Changing a nanobody against the sulfurtransferase TusA

The starting design was a nanobody that lay across a helix of bacterial TusA, using its framework as well as its loops, with CDR3 reaching onto a neighbouring strand. Every structure and binding outcome here came from computation, not measurement. Numbering is sequential along each chain, not an antibody scheme.

Target: MRSRHGLSMRPEPADGSGTETVLDLRGLACPQPVLRAKRALRTVPAGTVLVLECTDPLTVIDIPHFARQTGHRLLGQAESDGLYVFRLMKRH

Starting binder: EVQLVESGGGLVQPGRSLTLSCAASGFTISSFNVGWYRQAPGKQRELVAAIVSGNPGYADSVKGRFTISRDNAKNSIYLQMNSLRPEDTALYYCAAVWWENPNLEYWGQGTQVTVSS

This is the structural model for those sequences.
Amino acid sequence: MRSRHGLSMRPEPADGSGTETVLDLRGLACPQPVLRAKRALRTVPAGTVLVLECTDPLTVIDIPHFARQTGHRLLGQAESDGLYVFRLMKRH
Amino acid sequence: EVQLVESGGGLVQPGRSLTLSCAASGFTISSFNVGWYRQAPGKQRELVAAIVSGNPGYADSVKGRFTISRDNAKNSIYLQMNSLRPEDTALYYCAAVWWENPNLEYWGQGTQVTVSS
């Protein structure tokens, strides 16, 4: 039940059909998670999904804002016990 | 219609205090994660304070000086800014982000804070 290829917000991540790179950003305070994500985005090809593992609650606002400002796509986010995970796809 | 409207900015001397207000209309602010951004001339916009899942958080540059709060009955959020410094001079924006769909975000137009001797 979904559109694909940048047209839909799928509730489930791809099962390995795309490239995922995990960044461990736990313990970093804003703005560091965004700065680290920005640096990593320069080193990966378009279509790569960065999985950002954060603990600073400010990331719940700062990461989506960064994605919107840069034109990259925030595919989803989750929170559990103070861990905030963002799936950010580099756009071409 | 959805709006966020900031107020309370102005010109103040270093060491003084200001309270910024942000009134929301067209949606219930308690259902959103909320925060304050600022942008100084020549600088990138930076998040300074937020309430996420009811818990306030602060950037290191303002910890101990700024306090974010929310009044759900008035559908508003506030930023109490104490011990103001010239480097706090910026345009301050209120923002609200929906947890279920973080691409849904609302922004105010900003209120200017100028700290100058």

Binder N33, Y37, L47, A50, V52 and V97 covered the nonpolar target residues P57, L58, V60 and I61, and Y37 also hydrogen-bonded to target D62. Binder N103, E105 and W107 met the helix farther along, at target H65 and R68, while binder W99 and P102 lay against the strand.

The first step was G57V+W99Y. G57 grazed target L58, while W99 touched target V60, Q77, A78 and E79, with a backbone hydrogen bond to Q77. The pair was predicted to destabilize the complex relative to the baseline, the best design so far. No reliable pose emerged, so neither change could be singled out.

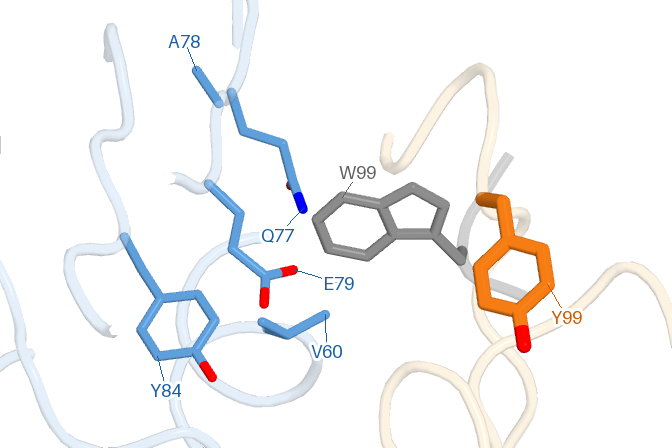
W99Y near target V60, Q77, A78, E79 and Y84, with the old side chain gray, the new one orange and target residues blue. Dashes in these pictures mark polar contacts in a single prediction; the text follows the consensus of the predictions, so the two can differ.

N103Q changed a residue with a backbone hydrogen bond to target R68. With it introduced, predicted affinity held about steady, and the baseline stayed. The bond persisted, plausibly because it did not depend on the side chain's length.

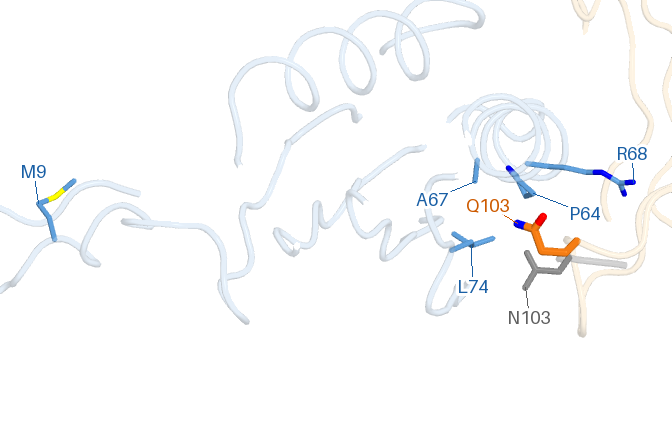
N103Q near target P64, R68 and L74.

V34T altered a CDR1 residue that only brushed target I61. This binder roughly matched the baseline in predicted binding and was not kept. Threonine, similar in shape to valine, made the same marginal contact.

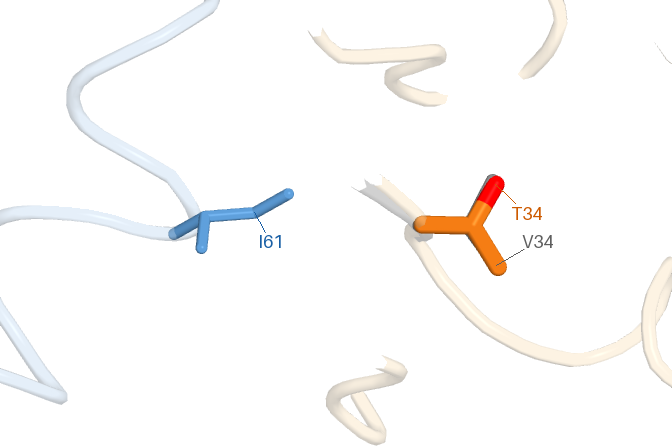
V34T beside target I61.

Next came G57M+N103E+L104K. G57 skimmed target L58, N103 bonded to target R68, and L104 had no regular partner. Predicted affinity was lost as a result. The binder could not be placed with confidence, leaving the cause open.

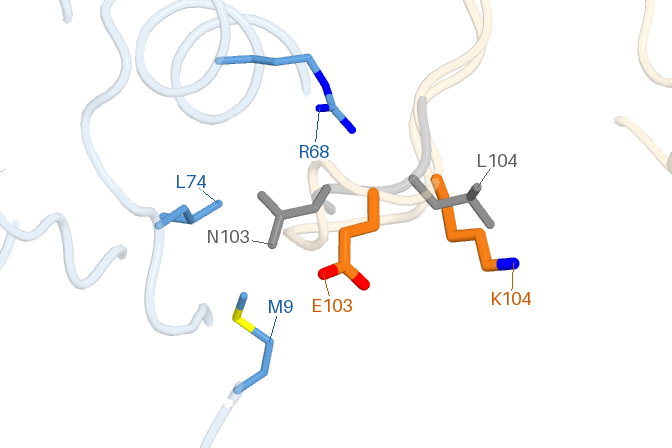
N103E+L104K laid onto the earlier pose, near target M9, R68 and L74.

G35F+E105Y replaced a CDR1 glycine just reaching target I61 and the glutamate salt-bridged to target R68. It destabilized the modelled complex. With no dependable pose, crowding at 35 and loss of the charge at 105 were both possible reasons.

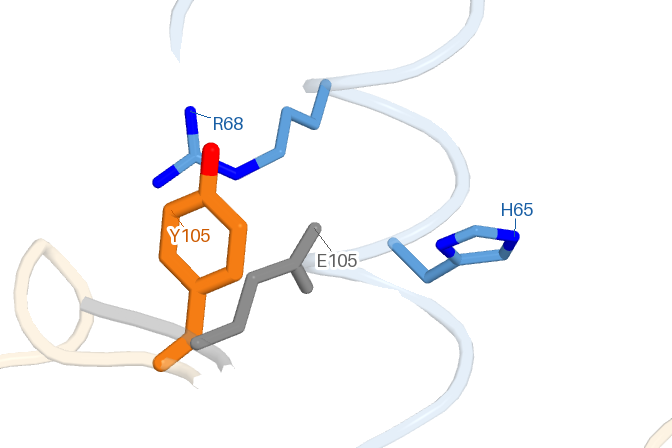
E105Y laid onto the earlier pose, near target H65 and R68.

In A50L+Y58P+V97G, the old A50 rested on target L58, Y58 brushed it, and V97 sat against target I61. With these changes, computed affinity fell. The pose was uncertain, and added bulk, a proline in CDR2 or lost cover over I61 could each have contributed.

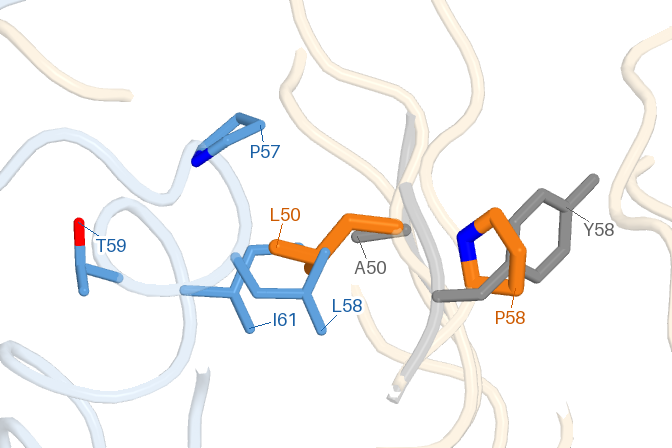
A50L+Y58P laid onto the earlier pose, near target P57, L58 and I61.

G35W changed only the glycine that grazed target I61. This binder was predicted to underperform the baseline, and it had no clear pose. Position 35 lay between the helix-binding N33 and Y37, so there was probably no room for a large ring.

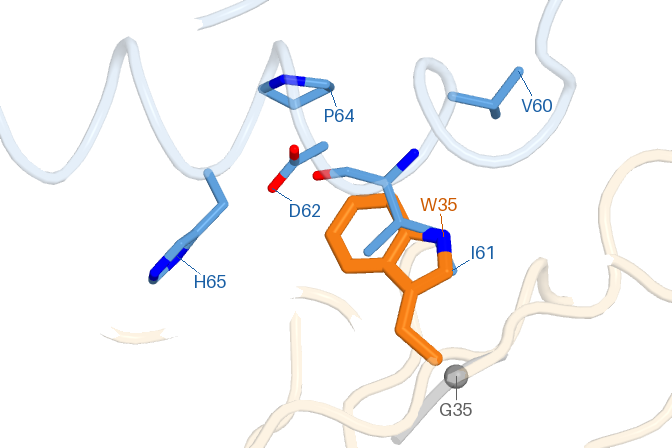
G35W laid onto the earlier pose, near target V60, I61, D62, P64 and H65.

G57H replaced the CDR2 glycine that skimmed target L58. A great deal of predicted affinity was gained, and this became the baseline. H57 lay against target P57 and L58, its flat ring apparently covering nonpolar surface that glycine left open. Valine and methionine had been tried here only alongside other changes, so histidine was not necessarily the sole option.

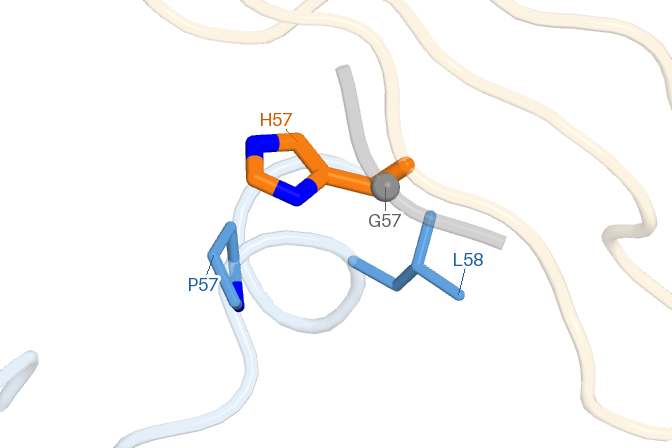
G57H beside target P57 and L58.

S31L changed a CDR1 serine with no lasting target contact. It strongly destabilized the modelled complex. Leucine found no partner either, so the contacts did not explain the loss, though an effect on loop shape was conceivable.

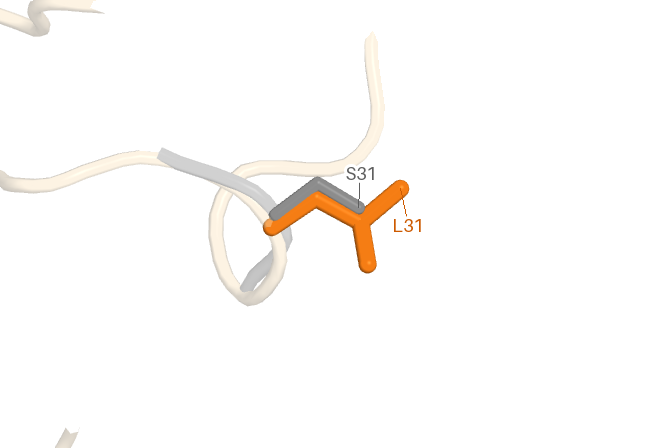
S31L, with no target residue close enough to draw.

S31L+S53N paired that change with one at a CDR2 serine, also free of regular contact. With both introduced, predicted affinity fell. L31 stayed unengaged, while N53 just reached target Y84. The drop was smaller than for S31L alone, suggesting that N53 offset some of the cost.

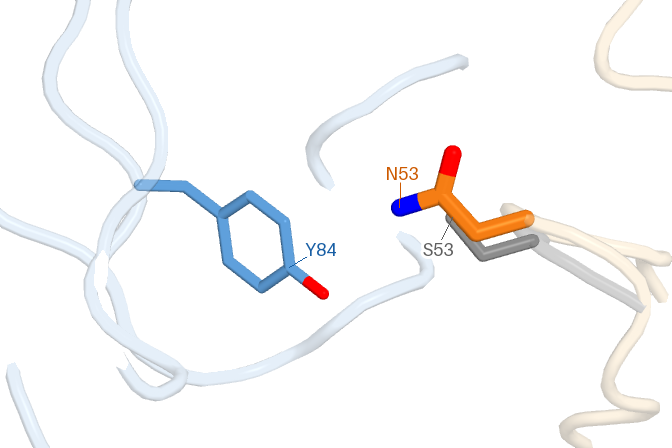
S53N beside target Y84.

N103Y returned to the asparagine bonded to target R68. This binder underperformed the baseline in predicted binding. Y103 hydrogen-bonded to the backbone of target L74 instead, apparently a poor trade, since glutamine had preserved the R68 bond at no evident cost.

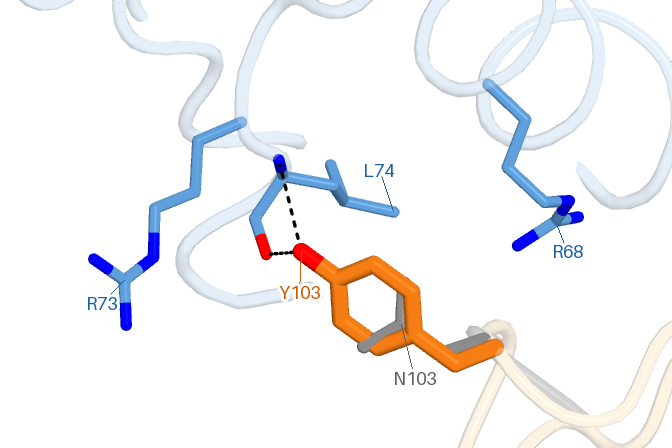
N103Y near target R68, R73 and L74.

S53N+N55R+W98L changed two CDR2 residues and one in CDR3, none in steady contact with the target. Predicted affinity was gained, and all three entered the baseline. N53 again grazed target Y84, while R55 and L98 stayed unengaged. The earlier comparison hinted at a role for N53, but so light a contact explained little, and the credit could not be divided.

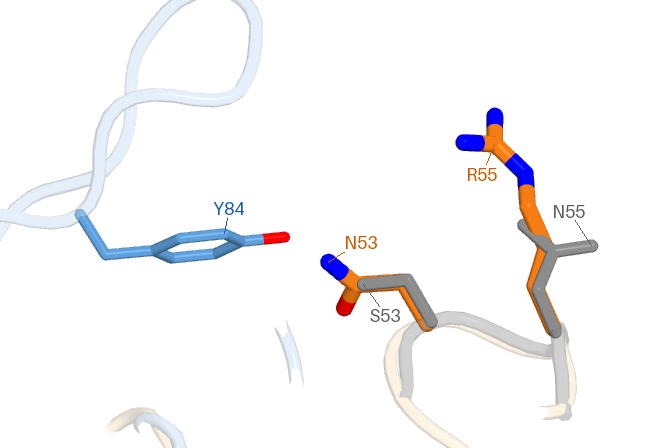
S53N+N55R with target Y84.

A59W enlarged a CDR2 alanine at the edge of target L58. It was predicted to destabilize the complex greatly. W59 only brushed target C30, P31 and L58, and binder L47 lost its contact with target I61. The bulky ring seemed to disturb existing packing while adding little of its own.

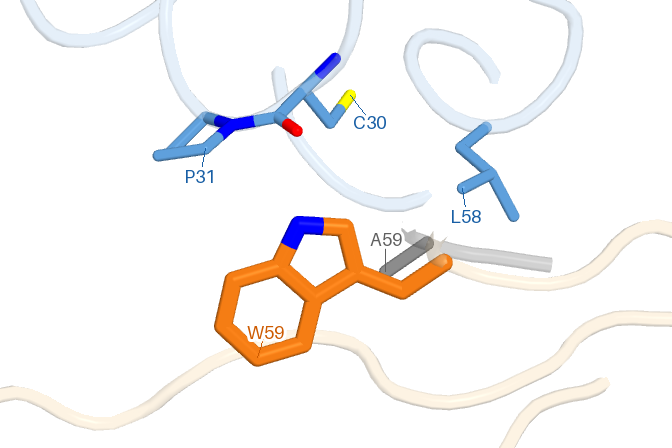
A59W near target C30, P31 and L58.

I29V+E105D shortened two side chains. I29 had no regular partner, while E105 now lay against target H65 and R68, with a hydrogen bond to the first and a salt bridge to the second. With the pair introduced, computed affinity rose, giving a new baseline. D105 kept those contacts apart from the salt bridge. In the framework, Q44 gained a hydrogen bond to target K38, Y93 gained one to target H65, and R45 met target Q69. The shorter acid may have let the framework settle closer, although neither change was tested alone.

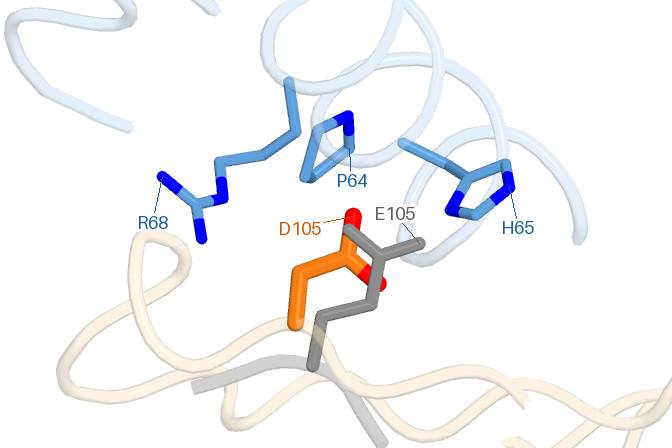
E105D near target P64, H65 and R68.

V52R+H57W+Y58L reworked CDR2, where V52 touched target V60, H57 covered target P57 and L58, and Y58 grazed target L58. This binder was predicted to underperform the baseline by a wide margin. R52 touched target P57, V60 and Y84, bonded to the P57 backbone and formed a salt bridge with target E79. However, W57 lost target P57, and the new leucine had no steady contact. Those losses, or the cost of partly burying arginine, may have outweighed the new bonds.

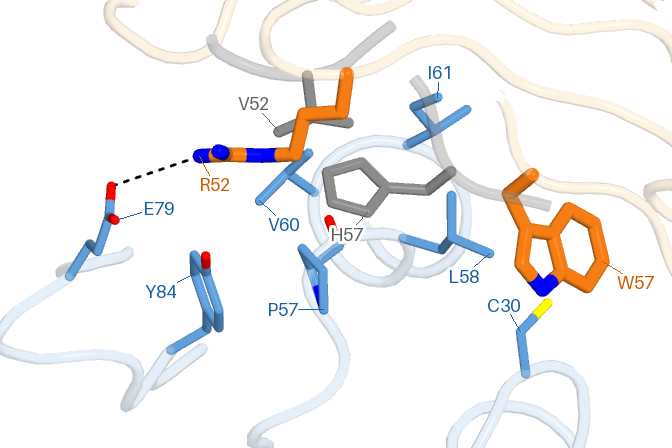
V52R+H57W near target P57, L58, V60, E79 and Y84.

V34I+P102Y changed the valine brushing target I61 and the proline nestled among target P64, L74 and Q77. Much predicted affinity was lost. I34 still brushed I61, but Y102 gave up P64, and the framework contacts of Q44, R45 and Y93 disappeared, although N53 gained a hydrogen bond to target E79. Losing the compact, rigid proline seemed the likelier cause, but it was not isolated.

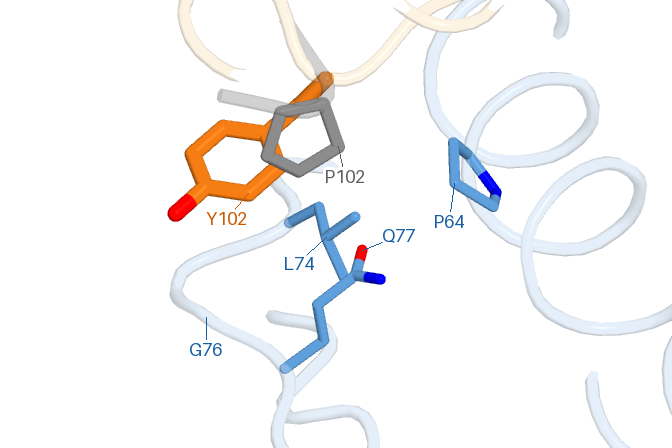
P102Y near target P64, L74, G76 and Q77.

W99F+P102E replaced that same proline and the tryptophan spanning target V60, Q77, A78, E79 and by now Y84. It severely destabilized the modelled complex. Neither new residue held any steady contact, and binder Q44 and Y93 lost their hydrogen bonds, while N53 again bonded to target E79. A smaller ring and a flexible, charged residue together apparently released this part of CDR3 from the strand.

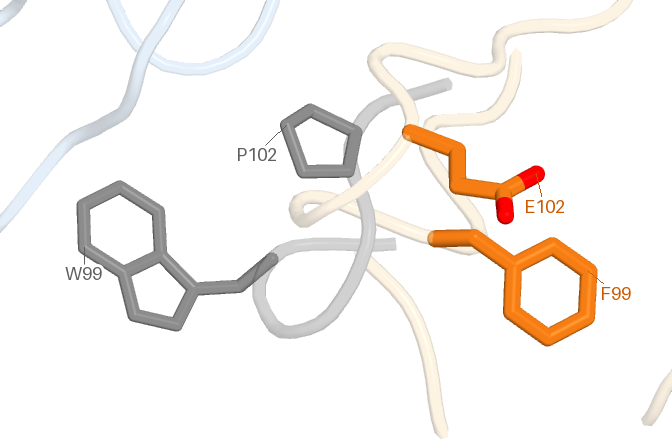
W99F+P102E with the old binder laid onto the new pose and no target residue close enough to draw.

N33L+A95T changed an asparagine lying on target V60 and I61 and an alanine just reaching target H65. With both introduced, predicted affinity fell. L33 kept the same partners, T95 grazed target I61, and D105 gained a salt bridge to target R68, but binder Q44, R45 and Y93 lost their contacts. Extra bulk against the helix may have tilted the framework away.

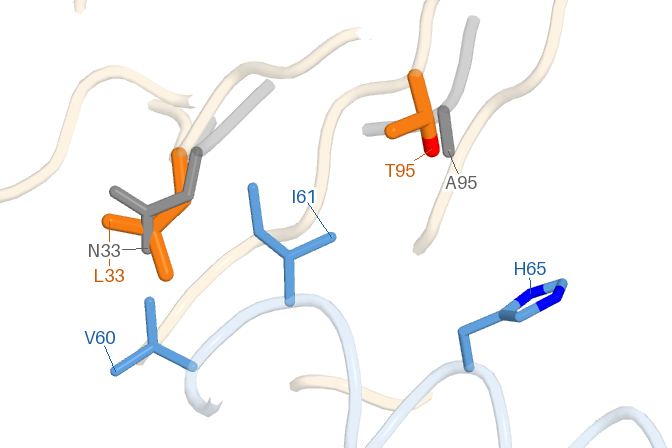
N33L+A95T near target V60, I61 and H65.

The best design overall carried I29V+S53N+N55R+G57H+W98L+E105D. It had a confidently modelled interface and was predicted to bind far better than the start.

Final binder: EVQLVESGGGLVQPGRSLTLSCAASGFTVSSFNVGWYRQAPGKQRELVAAIVNGRPHYADSVKGRFTISRDNAKNSIYLQMNSLRPEDTALYYCAAVLWENPNLDYWGQGTQVTVSS

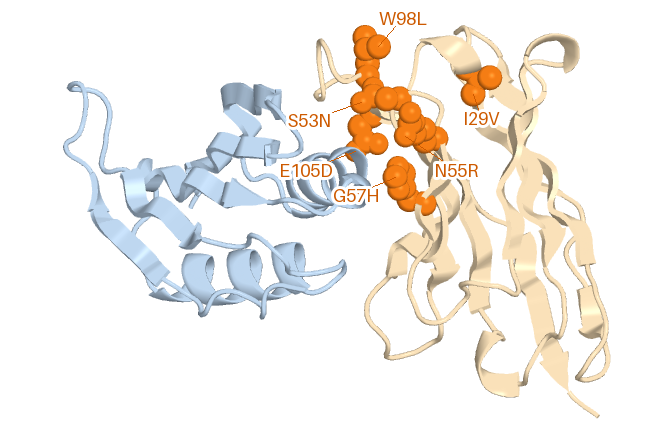
The final complex, with the target pale blue, the binder pale orange and side chains that differ from the start as orange spheres.

For this target, the predictions favored close, largely nonpolar cover of target P57, L58, V60 and I61 by binder N33, Y37, L47, V52 and V97, extended by histidine at 57, the clearest single gain. On the strand side they favored the broad ring of binder W99 together with the compact P102, and an amide residue at 103 that preserved the backbone bond to target R68. At the polar end, the best model placed binder D105, Y93 and W107 around target H65, with binder Q44 and R45 reaching target K38 and Q69. A salt bridge to R68 did not appear essential.

The predictions argued against tryptophan at binder positions 35 and 59, leucine at 31, tyrosine at 103, and combinations that replaced W99 or P102. Added hydrogen bonds or salt bridges did not rescue variants that gave up the close fit along the helix and strand.